# A nanobody against a mycobacterial helix-turn-helix protein

The target is a helix-turn-helix domain-containing protein from Mycobacteriaceae, possibly just one domain of it: MTTPQRALLSIPEAIAELRISRTQLYRMRAQGRIRVLRLGHRVLVPYREIQRLIDEALAGTPSEAHGG

The starting binder is a 121-residue nanobody: QVQLVETGGGSVQAGDSLTLSCAASERIDSVILLGWYRQVPGKEREPVAALFIVSDRTNYADSVEGRFTISRDNAKNTMYLRMSSLKPEDTAVYYCAAARVERSGRLYAYWGQGTQVTVSS

Structure prediction before any mutation:
Amino acid sequence: MTTPQRALLSIPEAIAELRISRTQLYRMRAQGRIRVLRLGHRVLVPYREIQRLIDEALAGTPSEAHGG
Amino acid sequence: QVQLVETGGGSVQAGDSLTLSCAASERIDSVILLGWYRQVPGKEREPVAALFIVSDRTNYADSVEGRFTISRDNAKNTMYLRMSSLKPEDTAVYYCAAARVERSGRLYAYWGQGTQVTVSS
């Protein structure tokens, strides 16, 4: 539990983790807000990418996320 | 808007334990992440512990590994940071945080006001 996350997530797994729709995930990808890996015919989301998005939002940078 | 309020901070001796609480104005199981961060004056706020809601995974900073435990109680709408074997280096203002993805696809962060933890040698 203390080891950094290094797993690759399938699209359904990434959607579940972020609690978003498939449409939202592809929109975020098209906007360059989430980066993915292609491994053959598969599109995978590195868990580090999910962590990066959250860390950026928690850093309070308004230009990358709506702050409260 | 999620409002977060930290309690449980205080002054303790090195080696003591302390548990911080973070009460939320909305359901804590509706976010994607709950976390604890800390800040020492003159330094950037740093992550301490995180709990990913869907996967139930936890991550900890290396400096607190094995000493701190993040947890939650959905019925009380509260998350916790149990800190044991406290060191003077753990002295900081501790903030609870939550993150959510809005309909727009933007990540939205909520922060508490912070609670002071002071550890004397």
């Amino acid at each position: 539990m203390t080891t950094p996350q290094r797993a690759l997530l399938s699209i359904p797994e990434a959607i579940a983790e972020l609690r978003i729709s498939r449409t939202q995930l592809y929109r975020m990808r098209a906007q360059g807000r989430i980066r993915v890996l292609r491994l053959g015919h598969r599109v995978l989301v590195p868990y580090r990418e999910i962590q990066r998005l959250i860390d950026e939002a928690l850093a309070g940078t308004p230009s990358e996320a709506h702050g409260g | 808007q999620v409002q977060l309020v930290e309690t449980g901070g205080g002054s303790v001796q090195a080696g003591d334990s302390l548990t911080l609480s973070c009460a939320a104005s909305e359901r804590i199981d509706s976010v994607i992440l709950l976390g604890w961060y800390r800040q020492v004056p003159g330094k950037e706020r740093e992550p301490v512990a995180a709990l990913f809601i869907v996967s139930d995974r936890t991550n900890y900073a290396d400096s607190v590994e094995g000493r701190f435990t993040i947890s939650r109680d959905n019925a009380k709408n509260t998350m916790y940071l149990r800190m044991s074997s406290l060191k003077p280096e753990d002295t900081a203002v501790y903030y609870c945080a939550a993150a959510r993805v809005e309909r727009s696809g933007r990540l939205y962060a909520y922060w508490g006001q912070g609670t002071q933890v002071t550890v004397s040698s």

Numbering runs sequentially along each chain, not by an antibody scheme. At the outset, the binder's CDR1 lies against the target's L18, R19 and I54, and CDR2 sits by the target's A16, E17 and Y47. CDR3 stretches from the target's Q24 and R33 to the helix carrying L53, I54, A57 and L58, where the binder's framework joins in.

All the structures and binding effects here come from computation, not measurement. Each trial edits the working design, meaning the best one so far, and is judged against it.

## Across the three loops

Trial 1 changes I to F at position 32, V to D at position 54 and L to A at position 107. The isoleucine rests on the target's L18, R19 and I54, the valine on its A16, E17 and R19, and the leucine on its L53, I54 and A57. Predicted binding goes up sharply, and all three edits enter the working design.

F32 keeps the same partners, perhaps filling that largely hydrophobic patch better, while D54 retains only the target's A16 and A107 only its L53. The binder's R57 replaces its S55 in bonding to the target's E17, now through a salt bridge. Its I53 also reaches the target's R19, and its S104 makes a backbone hydrogen bond to the target's Q31. This trial alone cannot apportion the credit.

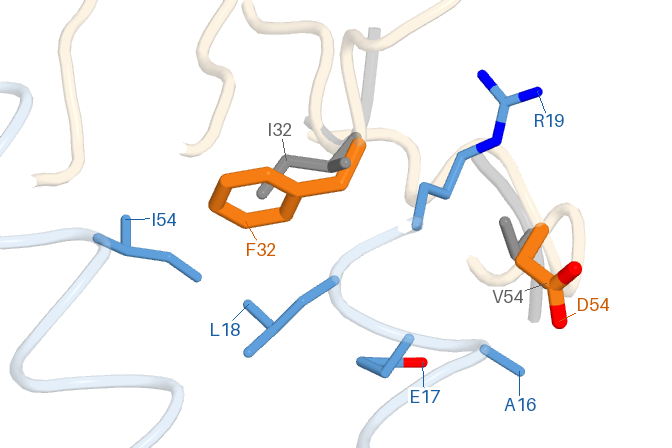
I to F at position 32 and V to D at position 54, with old side chains gray, new ones orange, and the target's A16, E17, L18, R19 and I54 blue. The close-ups each come from a single predicted structure, whose polar contacts are dashed; the discussion ignores those that don't recur across predictions.

Trial 2 combines L to A at position 33, N to L at position 59 and R to N at position 106. The binder's L33 touches the target's I54, its N59 has no steady partner, and its R106 lies against the target's like-charged R33. Together these make for a much worse predicted binder, with no reliable placement on the target, and they are dropped. Lost hydrophobic contact at 33 could contribute, but the edits are not separated.

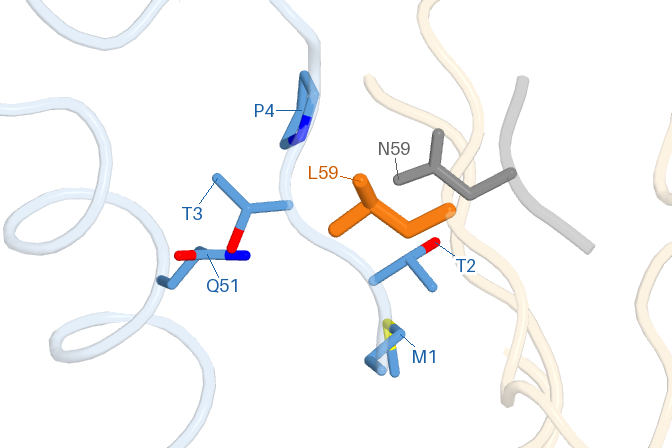
N to L at position 59, with the target's M1, T2, T3, P4 and Q51.

Trial 3 reverts D to V at position 54, where the aspartate touches the target's A16. There is reason to expect binding that is neither stronger nor weaker, so D54 stays. Valine regains the target's R19, and the binder's S55 again hydrogen-bonds to the target's E17. The earlier gain therefore probably comes from F32, A107 or both.

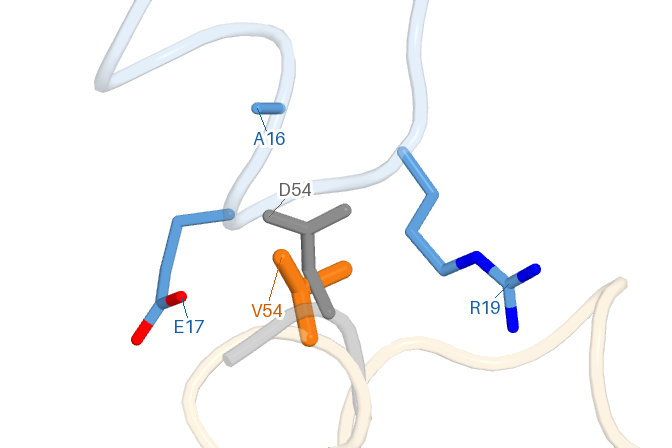
D to V at position 54, with the target's A16, E17 and R19.

## The CDR3 tip and CDR1

Trial 4 changes G to L at position 105, where glycine grazes the target's Q24, M28, Q31 and R33. The binder is predicted to hold on about as avidly as before, and glycine stays. Leucine settles against the target's Q24, R27 and M28, and the pose shifts, bringing the binder's R45 to the target's P62. But the backbone hydrogen bonds from binder residues 102 to 104 to the target's Q24 and Q31 disappear, which looks like an even trade.

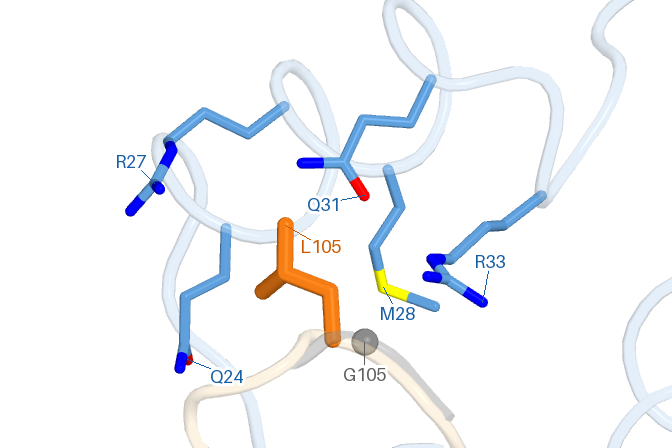
G to L at position 105, with the target's Q24, R27, M28, Q31 and R33.

Trial 5 makes S to D at position 30, G to W at position 105 and R to N at position 106. The serine skims the target's R19, the glycine lies loosely near its Q24 and Q31, and the arginine abuts its R33. These edits are expected to render the binder far less potent, and none is kept. No convincing complex emerges to show why. N106 also features in trial 2, so removing an apparent charge repulsion is no assurance of a gain.

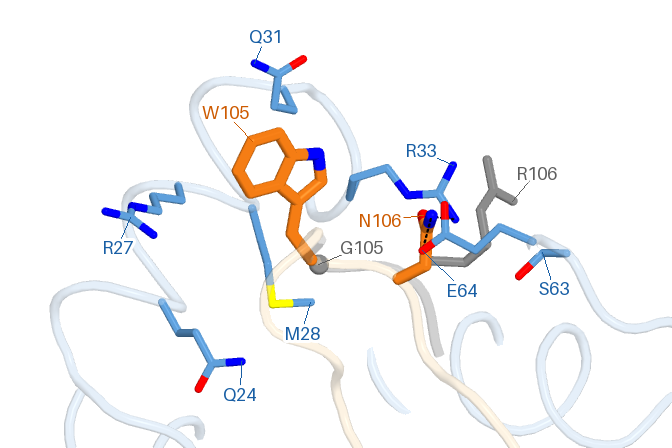
G to W at position 105 and R to N at position 106, with the target's Q24, R27, M28, Q31, R33, S63 and E64.

Trial 6 brings S to E at position 30, L to E at position 33 and R to Q at position 103. The original residues respectively brush the target's R19, lean on its I54 and make a backbone hydrogen bond to its Q24. Computed binding goes down steeply, the pose becomes uncertain, and the set is discarded. A carboxylate beside the target's hydrophobic I54 is a plausible cause, though it is not tested alone.

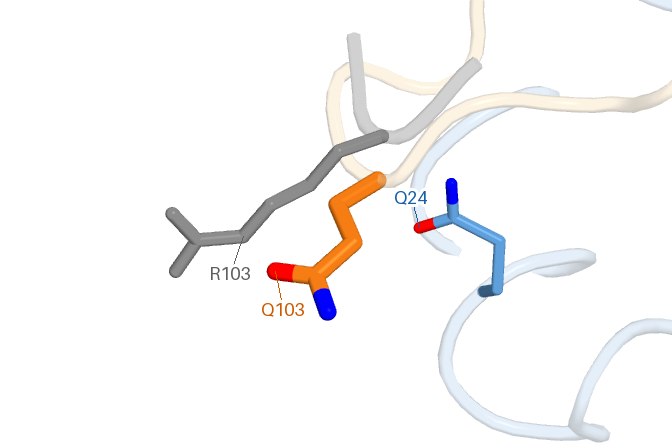
R to Q at position 103, with the target's Q24.

## The edges of the site and the CDR3 flank

Trial 7 changes Y to F at position 108, which only just reaches the target's A57. This makes for an essentially unchanged binder in the prediction, and tyrosine stays. Phenylalanine is equally peripheral, suggesting that the hydroxyl does little. Elsewhere, the binder's F52 loses touch with the target's E17.

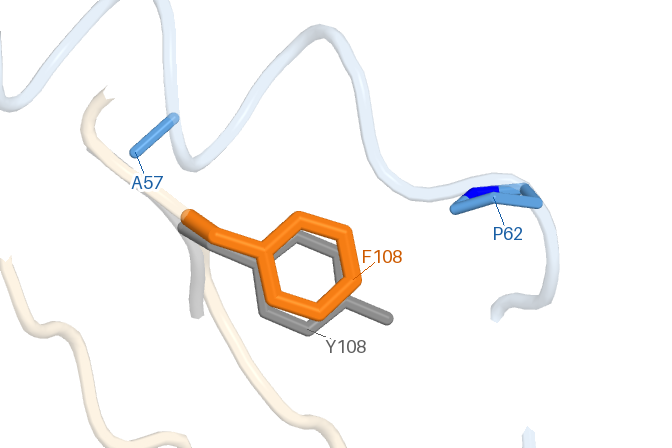
Y to F at position 108, with the target's A57 and P62.

Trial 8 tries D to S at position 54, beside the target's A16. We can expect about the same binding strength, and the edit is not adopted. Serine hydrogen-bonds to the backbone of that alanine, but at an edge such a bond may merely replace one to water.

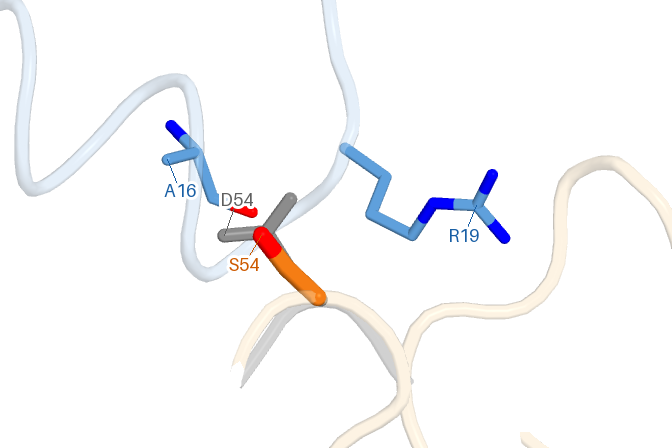
D to S at position 54, with the target's A16 and R19.

Trial 9 combines R to Y at position 57, G to I at position 105 and A to I at position 107. The arginine touches the target's Q5, salt-bridges its E17 and hydrogen-bonds to its Y47. The glycine hovers near the target's Q24 and M28, and the alanine meets its L53. The binder is predicted to bind far less avidly, with no trustworthy pose, so the working design stands. Losing the arginine's polar network or crowding CDR3 with branched side chains could each be responsible.

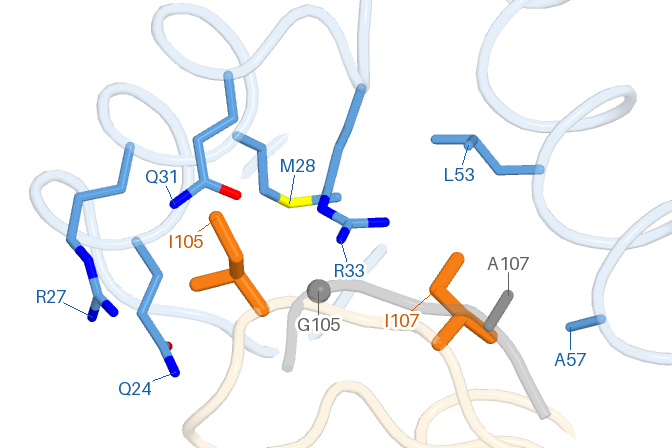
G to I at position 105 and A to I at position 107, with the target's Q24, R27, M28, Q31, R33, L53 and A57.

## The hydrophobic face and its neighbours

Trial 10 changes L to Y at position 33, against the target's I54. The edit is predicted to render the binder more potent, and it joins the working design. Tyrosine has the same partner, so the contacts do not explain the gain. A broad ring may simply cover the isoleucine better.

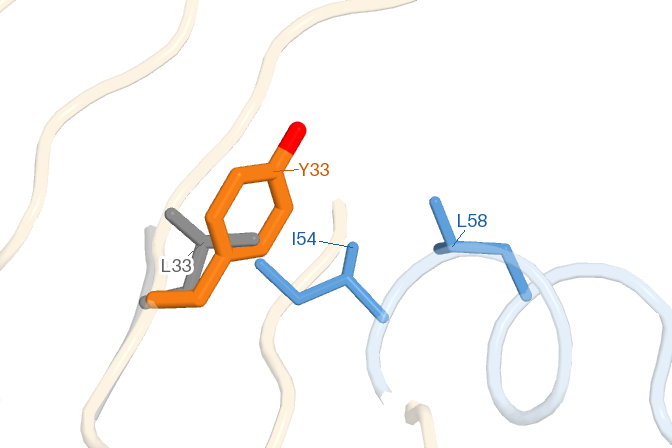
L to Y at position 33, with the target's I54 and L58.

Trial 11 changes V to I at position 101, which nestles among the target's L18, I20 and M28. Modelled binding stays put, and valine remains. Isoleucine meets the same residues, while the binder's F52 picks up the target's Y47 and its S55 bonds to the target's E17. The patch seems to accept an extra carbon without rewarding it.

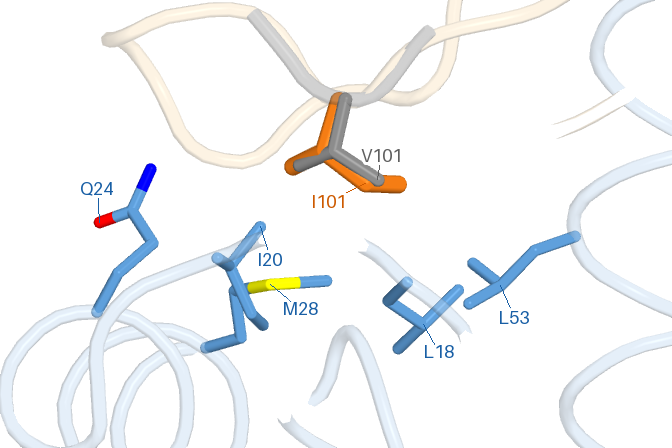
V to I at position 101, with the target's L18, I20, Q24, M28 and L53.

Trial 12 makes S to A at position 104, which has a backbone hydrogen bond to the target's Q31. The result is a comparable predicted binder, and serine stays. Alanine only brushes the target's Q24, Q31 and R33, so that bond appears dispensable.

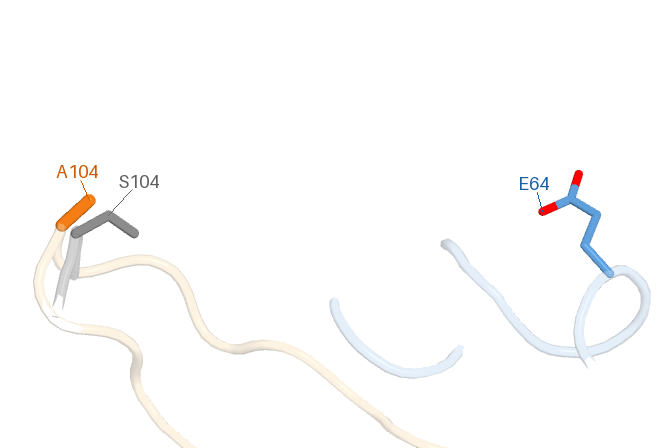
S to A at position 104, with the target's E64.

Trial 13 combines F to E at position 32, R to K at position 57 and A to L at position 97. The phenylalanine covers the target's L18, R19 and I54, the arginine engages its Q5, E17 and Y47, and the alanine grazes its L58. There is reason to expect much weaker binding, and the edits are set aside. The variant has no dependable pose. Burying a charge at 32 is my first suspect, but either companion edit could contribute.

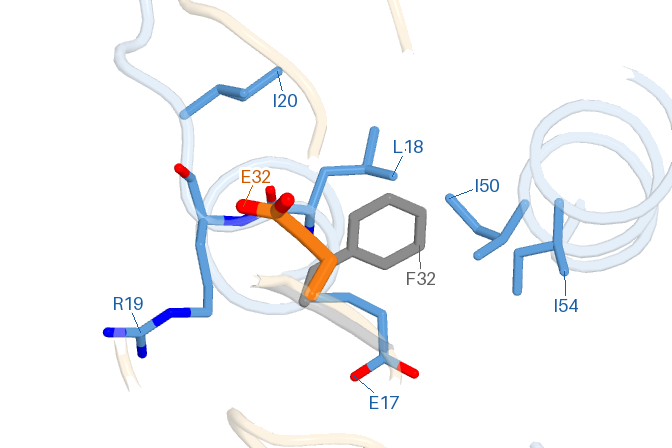
F to E at position 32, laid onto the earlier design's pose, with the target's E17, L18, R19, I20, I50 and I54.

## CDR2 and the contacts around it

Trial 14 pairs F to R at position 52 with A to V at position 99. The phenylalanine lies against the target's E17 and I54, while the alanine makes no consistent contact. The binder is now predicted to bind more avidly, and both edits are carried forward.

R52 forms a salt bridge with the target's E17 and hydrogen bonds to its Y47 and Q51, a polar cluster that should suit a guanidinium group better than a phenyl ring. V99 reaches the target's A57 and L58, and the binder's Y33 now touches that leucine too. Either edit, or both, could account for the gain.

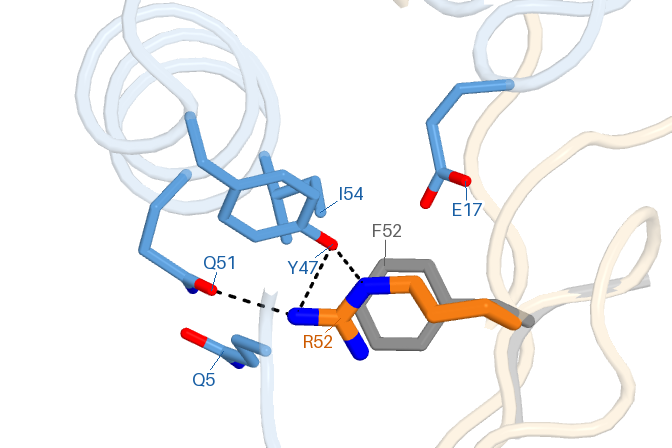
F to R at position 52, with the target's Q5, E17, Y47, Q51 and I54.

Trial 15 changes I to Q at position 53, alongside the target's R19. This leaves the binder about equally potent in the prediction, so isoleucine stays. Glutamine keeps the contact and the binder's D54 gains a salt bridge to the same arginine, but its Y37 leaves the target's L58. These changes may cancel.

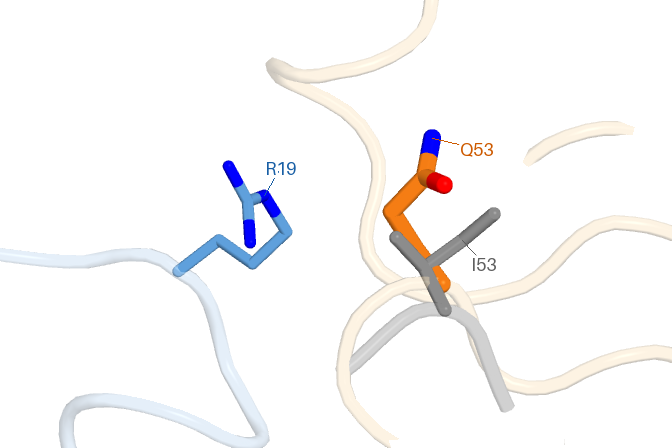
I to Q at position 53, with the target's R19.

Trial 16 makes F to Y at position 32, Y to I at position 33 and G to D at position 105. The phenylalanine sits on the target's L18, R19 and I54, the tyrosine spans its I54 and L58, and the glycine skirts its Q24 and Q31. Predicted binding falls a long way, and nothing is kept.

D105 gains a salt bridge to the target's R27 and hydrogen bonds to its Q24 and Q31. However, Y32 moves off the target's R19 toward its E17 and I50, and I33 scarcely reaches its I54. The binder's V99, V101 and R103 also lose the target's A57, L18 and Q24, respectively. The new polar bonds apparently cannot make up for a loosened hydrophobic core.

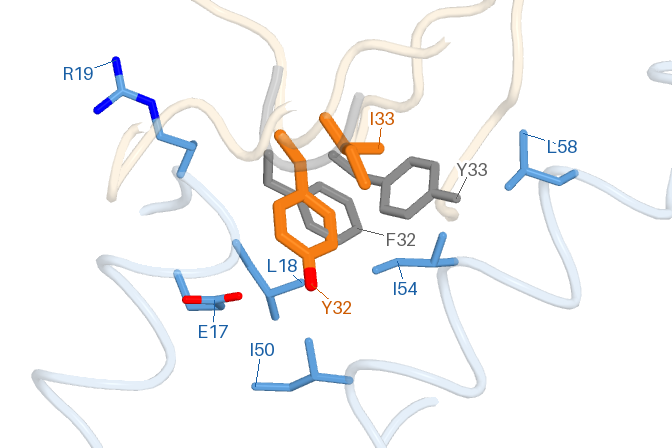
F to Y at position 32 and Y to I at position 33, with the target's E17, L18, R19, I50, I54 and L58.

Trial 17 changes R to Y at position 52, I to Y at position 53 and A to Y at position 107. The arginine bonds to the target's E17, Y47 and Q51, the isoleucine touches its R19, and the alanine its L53. The trio makes for a far worse predicted binder and is dropped.

Y52 meets only the target's I54, forfeiting the polar network, while Y53 stays on the target's R19. Y107 reaches the target's L18 and M28, hydrogen-bonding to the leucine's backbone, and the binder's V101 loses both residues, as though displaced. The binder's Y33 also leaves the target's L58. Lost bonds and crowding are both plausible causes.

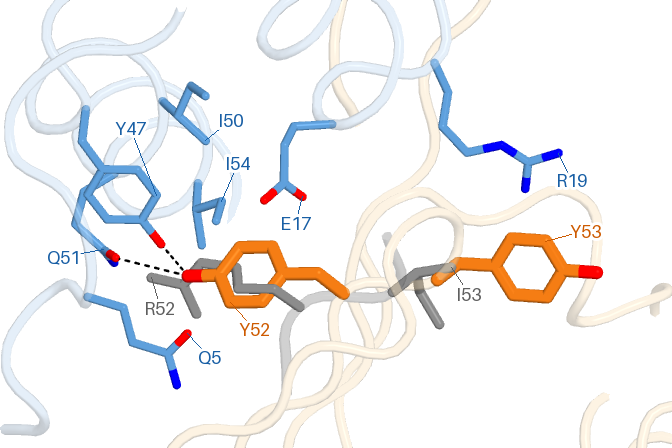
R to Y at position 52 and I to Y at position 53, with the target's Q5, E17, R19, Y47, I50, Q51 and I54.

## The rims of CDR2 and CDR3

Trial 18 changes D to G at position 54, where aspartate touches the target's A16 and lies near its like-charged E17. Binding is expected to be neither stronger nor weaker, and aspartate remains. Glycine makes only glancing contact. The binder's R52 loses its salt bridge to the target's E17 while its S55 gains a hydrogen bond there, so that glutamate can seemingly be satisfied in more than one way.

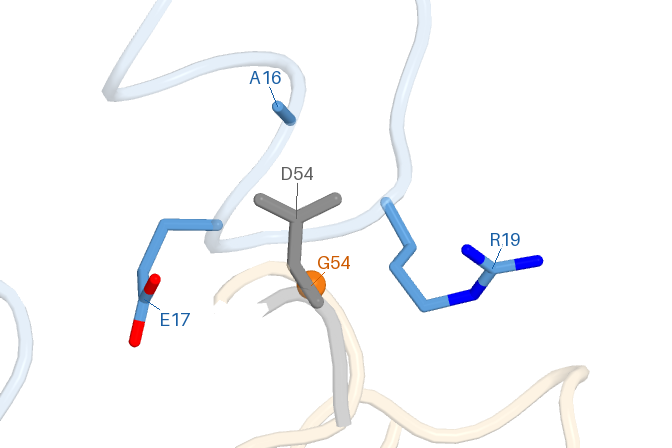
D to G at position 54, with the target's A16, E17 and R19.

Trial 19 revisits G to L at position 105 in the current working design, where glycine still grazes the target's Q24, M28, Q31 and R33. The binder is predicted to bind just as before, and glycine is retained. Leucine again gains the target's Q24, R27 and M28 at the expense of the backbone hydrogen bonds from binder residues 102 to 104, apparently the same even trade.

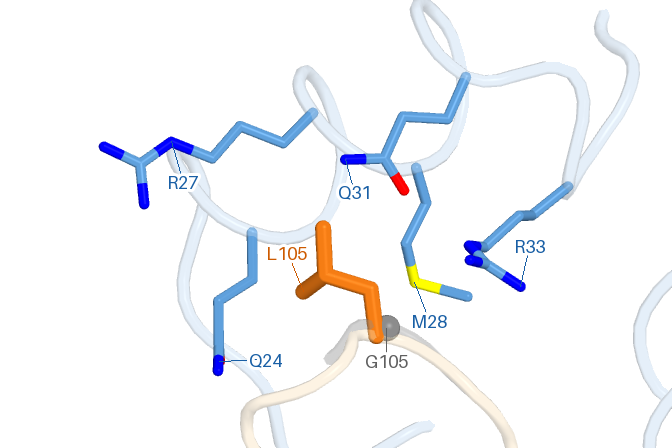
G to L at position 105, with the target's Q24, R27, M28, Q31 and R33.

## What the target wants

The best design overall comes from trial 14: QVQLVETGGGSVQAGDSLTLSCAASERIDSVFYLGWYRQVPGKEREPVAALRIDSDRTNYADSVEGRFTISRDNAKNTMYLRMSSLKPEDTAVYYCAAVRVERSGRAYAYWGQGTQVTVSS

It differs from the start by F32, Y33, R52, D54, V99 and A107, and is predicted to bind far better, with a confidently modelled interface. Here the binder's R57 no longer bridges to the target's E17 but lies by the target's T3 and R6.

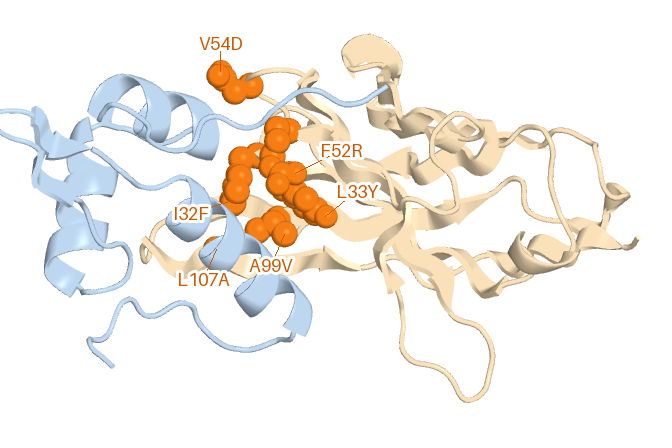
The whole final complex, with the target pale blue, the binder pale orange and the side chains that differ from the start as orange spheres.

The predictions favor close coverage of the target's hydrophobic face. That means phenylalanine at binder position 32 over the target's L18, R19 and I54, and tyrosine at 33 over its I54 and L58, the one gain traced to a single edit. Compact nonpolar side chains complete the surface: valine at 99 by the target's A57 and L58, valine or isoleucine at 101 by its L18, I20 and M28, and alanine at 107 by its L53.

Beside that face, the predictions favor a cationic hydrogen-bond donor for the target's E17, Y47 and Q51, supplied by arginine at binder position 52, though it arrives together with V99. The rim is more permissive. Binder position 54 accepts aspartate, valine, serine or glycine, and the single edits tried at 53, 104, 105 and 108 change little.

The predictions argue against acidic residues at binder positions 32 and 33, bulky ones at 107, and replacing an arginine that bonds to the target's E17, although each warning rests on combined edits. Extra contacts at the CDR3 tip bring no predicted gain in these trials, so keeping the hydrophobic face snugly covered comes first.